The starting design was a nanobody modelled against small ribosomal subunit protein bS20 from Planctomycetota. It sat with its CDR loops and one face of its framework against two neighbouring parts of the target: a turn between helices, and the end of the C-terminal helix with its short tail.

Target sequence: MPNTESAKKRVRQSAERNARNLWRKRRLKSDTGDFAKAIIGGDPVVAAAEMRKAARTLDKIAATGTIHKNTAARKKSRMAAKLATLTKAK

Starting nanobody: QVQLQESGGGLVQAGGSLRLSCAASGRTDSIKVVGWFRQAPGKEREFVAAVSWSGGSSYNADSVKGRFTISRDNAKNTVSLQMNSLKPEDTAVYYCAARDKLSLVLGEWDYWGQGTQVTVSS

Predicted structure:
């Protein structure tokens, strides 16, 4: 039954990958929520720190293939645009 | 009401360093964040750096990242901008600005200093 042990290994590895991907998606949701709160609070220092955290998570998720790199880039650009509203000279 | 007073501007050679200070007076307990802006001749005023009034965190514009450091002196109600590796492109009037905790308009900075000139010669 050599294929039975290979099948068990593949199931375990697939479950581990799925768990890591779910954890990363939950982290991203939390990071983007923290960024939104910082924007509403009007503090560009806090918002920039939260944006950096979310950007790191986006890069990791894109590297796994869970999202396309263009999707990660678009989300980072949207966060940068929101942050820029807090650093205008008016 | 809060008053801001900049100091430390001047003439410096390229590659040199300069330290700007911003002294806050009045109701300083109402300050949320303090930052520096600059305006070069013929250009719009641009953001340089900010620090939370509570301390501990700061944010720099990309154009000055790694060269400028903003910090708050808790004992003196002052915010400093250490400017290293200065370039002629850093020549501008530098303004200190602060945002009130109770500000209702996002993106507005409530208090402004008069500005201090920084000139970087080649």

Residues are numbered sequentially along each chain, not by an antibody scheme. At the turn, binder K32 and R99 hydrogen-bonded to the backbone of target G41 and G42, respectively. Binder Y59 lay against target V45, A48, L83 and T87, while binder W109 rested on target P44 and hydrogen-bonded to the backbone of L86. The nanobody's framework residues F37, R45, F47 and W112 covered target T87 to A89.

None of these nanobodies was made or assayed, so every structure and binding effect is a prediction. Each mutant was built on, and compared with, the best design so far, called the reference.

## Mutant 1: L102N/E108K

L102N/E108K was predicted to improve binding, and this mutant became the reference. Both changes lay in CDR3. Position 102 had no stable contact before or after, and position 108 only grazed target K90 with either charge. The contacts did not explain the gain, and neither change could be credited alone.

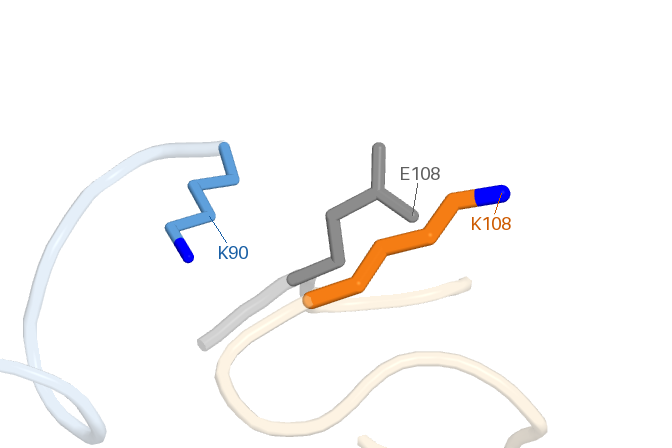
E108K beside target K90, with the old side chain in gray, the new one in orange and the target in blue. In every panel, a dashed line is a polar contact in that particular model; the text goes by what most predictions agree on, which may be fewer bonds.

## Mutant 2: D29F/V33P

With D29F/V33P in CDR1, predicted binding was much weaker, and the reference stayed. Binder D29 had made no lasting contact, whereas V33 had rested on target P44. The mutant could not be placed reliably, so its contacts were unknown. Proline may have constrained the loop, or phenylalanine may have altered its shape.

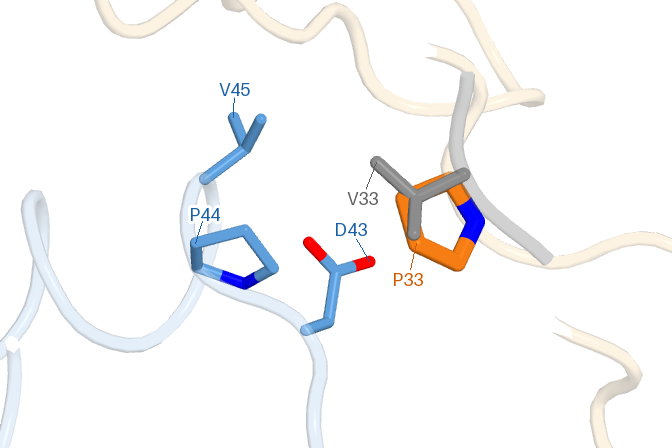
V33P with target D43, P44 and V45.

## Mutant 3: R99N

R99N alone was predicted to impair binding severely and was dropped. In the reference, this CDR3 arginine lay against target G42 and hydrogen-bonded to its backbone. With asparagine, no dependable binding arrangement emerged. Glycine leaves its backbone accessible to a long hydrogen-bond donor, and asparagine was probably too short to reach it well.

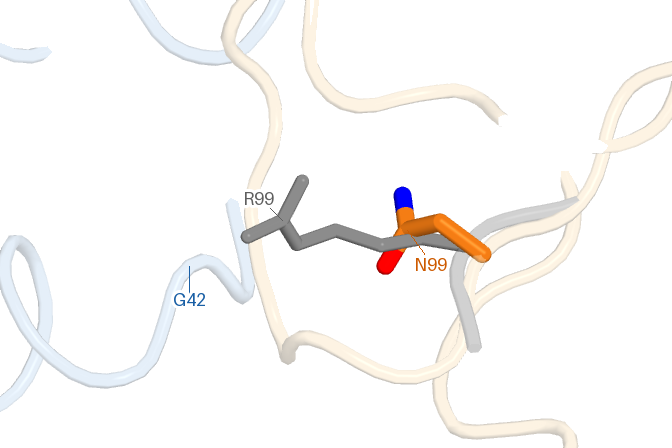
R99N near target G42, with the mutant laid onto the reference's pose.

## Mutant 4: V33P/K108E

V33P/K108E was predicted to weaken binding, so V33 and K108 remained. The proline kept the contact with target P44 and added D43, but neighbouring binder K32 lost its hydrogen bond to target G41. The restored E108 still only brushed target K90. A shift in CDR1 could explain the loss, although undoing the earlier change at 108 may also have contributed.

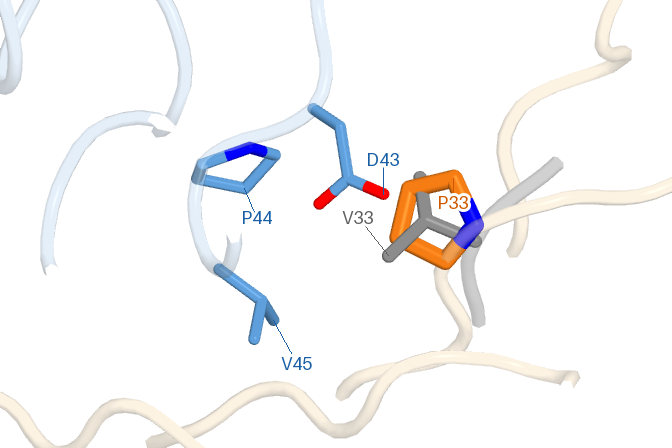
V33P alongside target D43, P44 and V45.

## Mutant 5: K32R/S58H/L106F

Predicted binding was weaker for K32R/S58H/L106F, which was set aside. Binder R32 stayed against target D43 but lacked lysine's hydrogen bond to G41. Position 58 in CDR2 remained at the edge of target V45. In CDR3, F106 kept leucine's contacts with target I39 and L86, lost I40 and gained a backbone hydrogen bond to K90. That new bond apparently did not offset the combined losses.

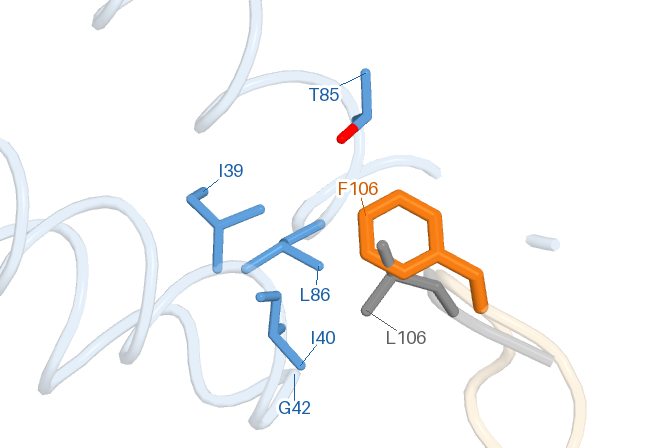
L106F among target I39, I40, G42, T85 and L86.

## Mutant 6: K32Y

The single change K32Y was predicted to weaken binding sharply and was not kept. Lysine had hydrogen-bonded to target G41 and lain against D43, while the tyrosine mutant had no trustworthy position on the target. A broad, rigid ring may have fitted poorly against a turn that accommodated a flexible chain.

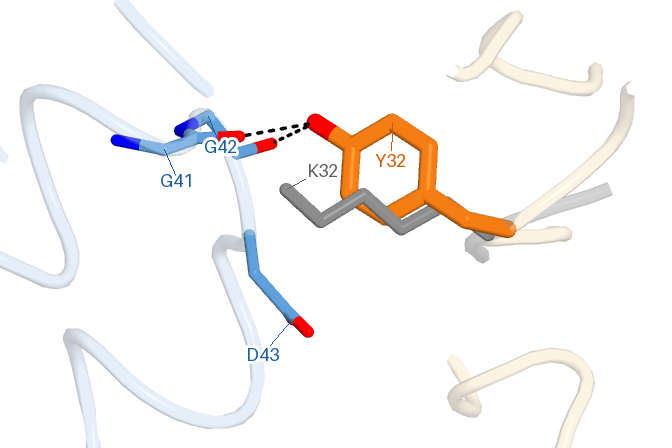
K32Y at target G41, G42 and D43.

## Mutant 7: V51W/L106D/W109M

V51W/L106D/W109M made predicted binding far weaker, leaving the reference in place. No reliable complex emerged, and each change offered a possible cause. Tryptophan added bulk in CDR2, where V51 had just skimmed target V45. Aspartate put a charge where L106 had met the hydrophobic target residues I39, I40 and L86. Methionine removed the W109 ring that had covered target P44.

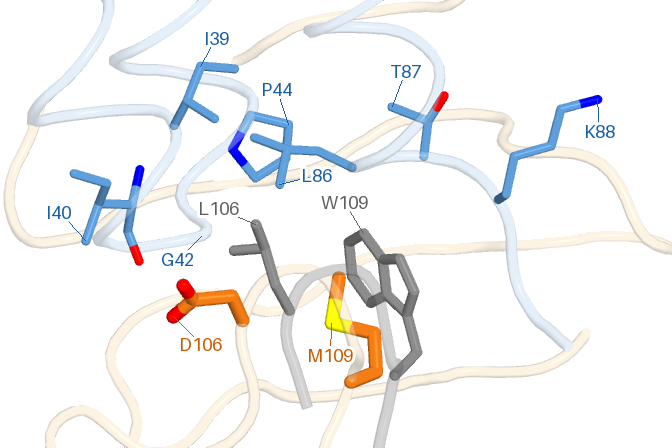
L106D and W109M with target residues including I39, I40, P44 and L86.

## Mutant 8: R99G

R99G was predicted to impair binding, and arginine was retained. With no side chain, position 99 lost both its packing against target G42 and its hydrogen bond there, and found no stable replacement. This supported the idea that reach mattered. The contacts did not show why glycine cost less than asparagine had.

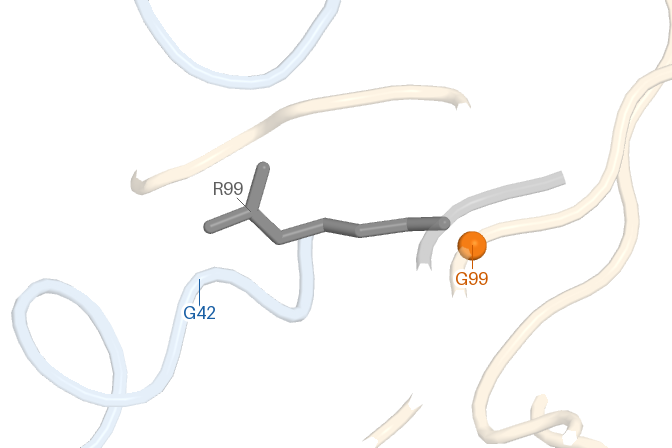
R99G opposite target G42.

## Mutant 9: K32L

K32L was predicted to strengthen binding and joined L102N/E108K in the new reference. Leucine gave up the hydrogen bond to target G41 but lay against G42 as well as D43, and binder V33 gained a contact with D43.

Closer packing along the turn seems to have been worth more than lysine's bond and positive charge. Tyrosine had fared very differently here, which suggested that a moderate size and aliphatic shape mattered too.

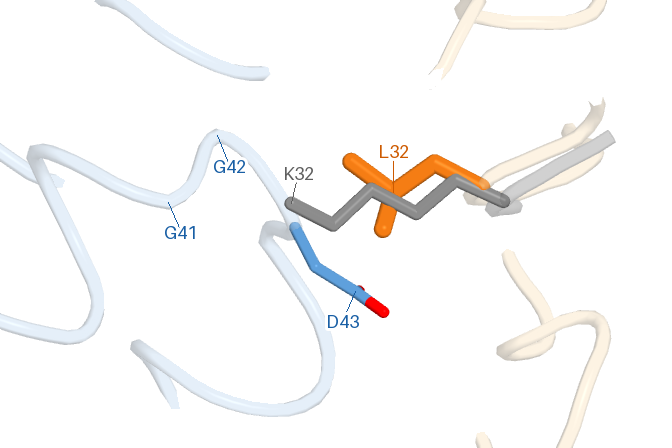
K32L beside target G41, G42 and D43.

## Mutant 10: Y59H/R99N

For Y59H/R99N, predicted binding was much weaker, and neither change was kept. In CDR2, the smaller, more polar histidine still met target A48 and L83 but lost V45. Binder N99 lost the hydrogen bond to target G42 and made only glancing contact with G42 and P44. Since R99N had been costly alone, the share due to histidine was unclear.

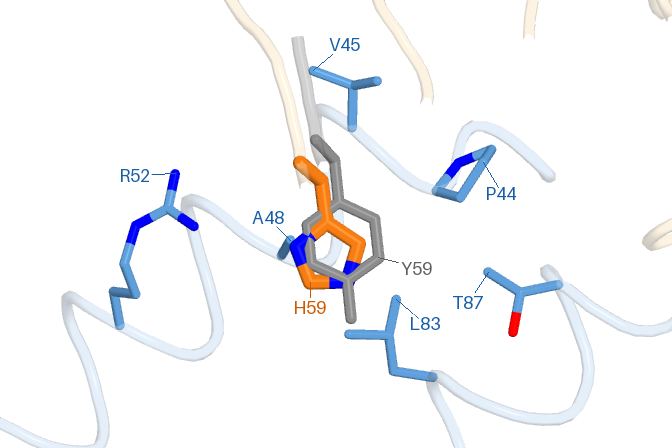
Y59H with target residues including V45, A48, L83 and T87.

## Mutant 11: S52N

S52N left predicted binding essentially unchanged, so the reference kept serine. This CDR2 position exchanged a hydrogen bond to target D43 for packing against V45. The two interactions may have been of similar value, allowing either small polar residue to serve.

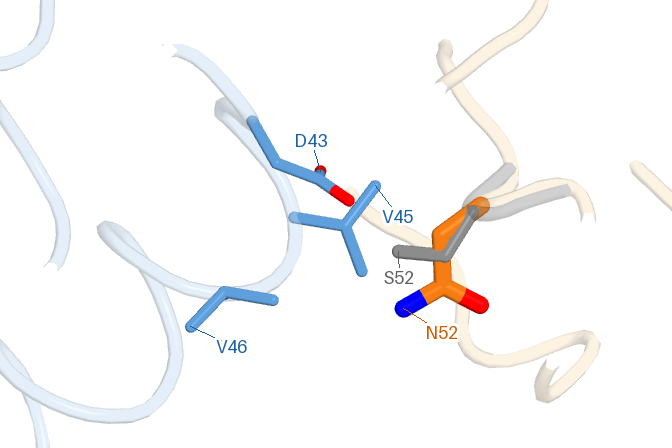
S52N near target D43, V45 and V46.

## Mutant 12: L32F/W109E

L32F/W109E was predicted to impair binding greatly and was discarded. Its placement was too uncertain to read contacts from. In the reference, binder W109 covered target P44 and hydrogen-bonded to the backbone of L86 and K88, linking the turn to the tail. Glutamate offered neither a broad ring nor a side-chain donor. Phenylalanine at 32 may also have crowded target G42 and D43, as suspected for tyrosine.

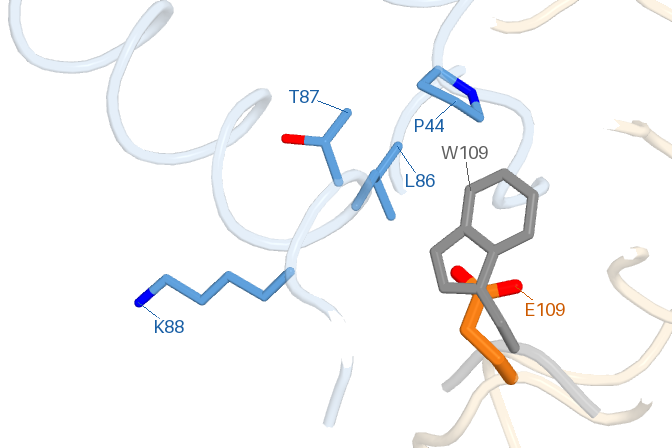
W109E with target P44, L86, T87 and K88, the mutant overlaid on the reference's pose.

## Mutant 13: Y59W/W109M

Predicted binding was far weaker with Y59W/W109M, and the reference held. The mutant settled into no convincing orientation. Tryptophan may have been too large for the place Y59 occupied against target V45, A48 and L83, while methionine probably could not reproduce the packing and hydrogen bonding of W109. Because W109 had only been replaced alongside other changes, its importance remained an inference.

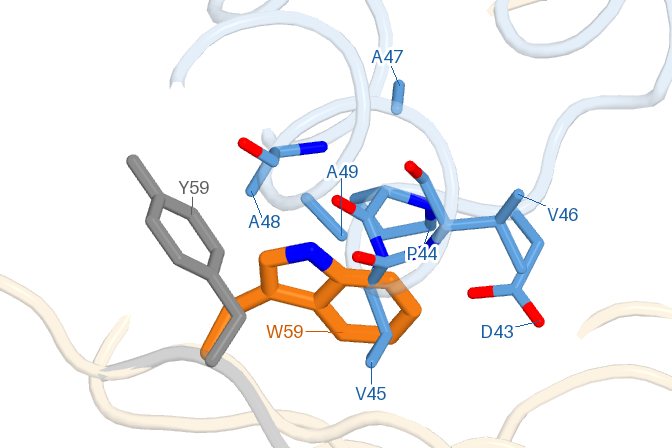
Y59W beside target D43 to A49, with the mutant superposed on the reference's pose.

## Mutant 14: G55S/L104K/L106I

With G55S/L104K/L106I, predicted binding was stronger, and all three changes entered the reference. Positions 55 in CDR2 and 104 in CDR3 had no persistent target contact in either form. At 106, leucine had lain against target I39 and L86, whereas isoleucine met I40. A differently branched hydrophobic side chain may have suited this patch, but indirect effects of the other two changes could not be excluded.

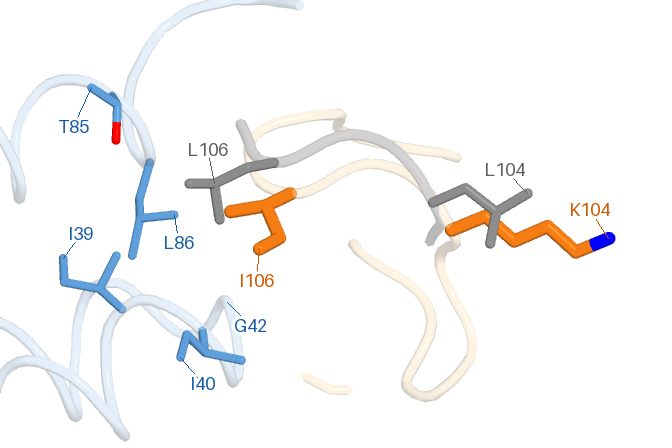
L106I and L104K with target I39, I40, G42, T85 and L86.

## Mutant 15: R99L

R99L was predicted to weaken binding and was not carried forward. In this reference, arginine lay against target G42 without the earlier hydrogen bond, and leucine only brushed G42 and P44. Contacts shifted elsewhere too: binder V33 exchanged target D43 for V45, binder S52 lost its hydrogen bond to D43, and binder Y59 lost V45. Arginine thus appeared to help seat the other loops.

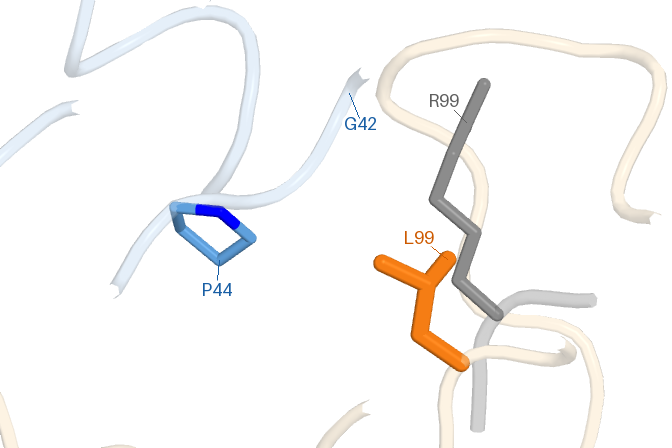
R99L near target G42 and P44.

## Mutant 16: S52Y/S57L

S52Y/S57L was predicted to impair binding heavily, so both serines stayed. Binder S52 had hydrogen-bonded to target D43 and rested on V45, which S57 only grazed. The mutant could not be positioned with confidence. Given that asparagine had been tolerated at 52, the added bulk at one or both sites was a likelier cause than losing serine's bond alone.

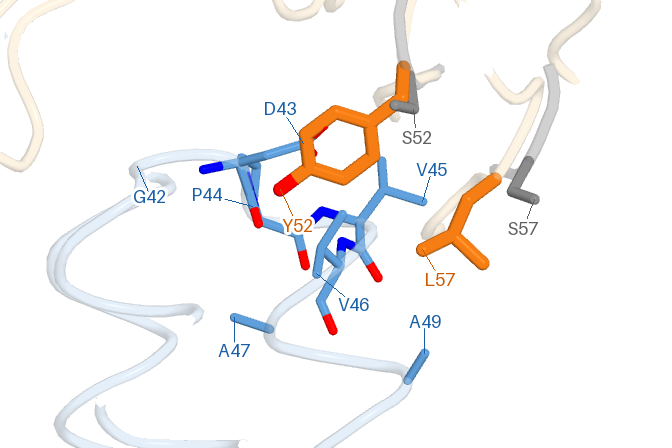
S52Y and S57L laid onto the reference's pose, with target residues including D43, P44 and V45.

## Mutant 17: L32N/A50H/S57Q

L32N/A50H/S57Q gave much weaker predicted binding and was rejected. No reliable bound arrangement was found. Asparagine put a polar group where L32 had packed against target G42 and D43. In CDR2, larger side chains replaced A50, which had skimmed target P44 and V45, and S57, which had skimmed V45. Lost packing, crowding or both could have been responsible.

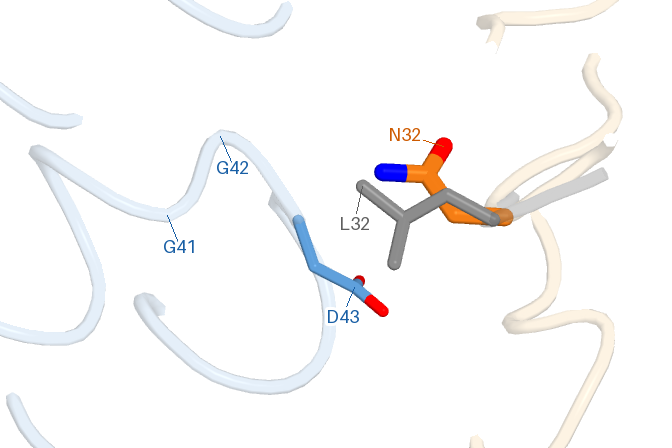
L32N at target G41, G42 and D43.

## The resulting design

The best design was mutant 14, which differed from the start by K32L/G55S/L102N/L104K/L106I/E108K. Its predicted binding was far stronger than that of the starting nanobody, and its interface was modelled with moderate confidence.

Final nanobody: QVQLQESGGGLVQAGGSLRLSCAASGRTDSILVVGWFRQAPGKEREFVAAVSWSSGSSYNADSVKGRFTISRDNAKNTVSLQMNSLKPEDTAVYYCAARDKNSKVIGKWDYWGQGTQVTVSS

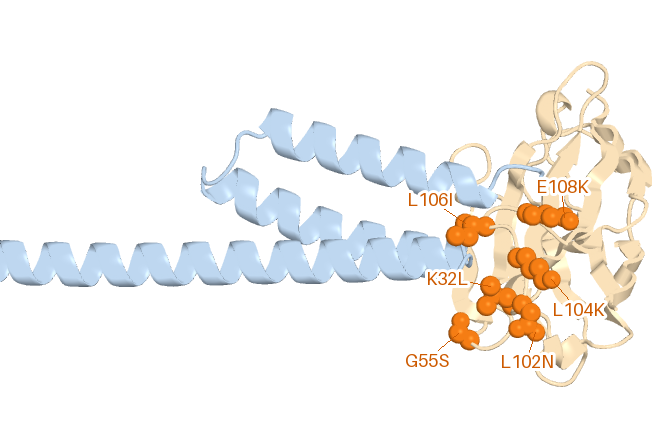
The whole final complex, with the target in pale blue, the binder in pale orange and the side chains that differ from the start as orange spheres.

At the target's turn around G42 and D43, the predictions favored a medium-sized aliphatic residue at binder position 32 and a long arginine at 99. These preferences had the clearest support, because single changes isolated them: leucine outperformed lysine while tyrosine fell far short, and arginine outperformed asparagine, glycine and leucine. Nearby, V33 lay against target D43 and P44, and position 52 accepted a small polar residue, either serine or asparagine.

Across the adjoining hydrophobic surface, the favored design placed Y59 on target V45, A48 and L83, I106 on target I40, and W109 between target P44 and the backbone of L86 and K88. The evidence for these came from combined changes and was less direct. Framework residues F37, R45, F47 and W112 continued to cover target T87 to A89 but were never varied.

The predictions argued against an aromatic ring at 32 or a shorter residue at 99 and, less certainly, against proline at 33, bulky additions in CDR2, a charge at 106 or replacing W109. Overall, they favored compact side chains fitted closely around the turn, an arginine long enough to reach it, and aromatic residues spanning from that region to the C-terminal helix.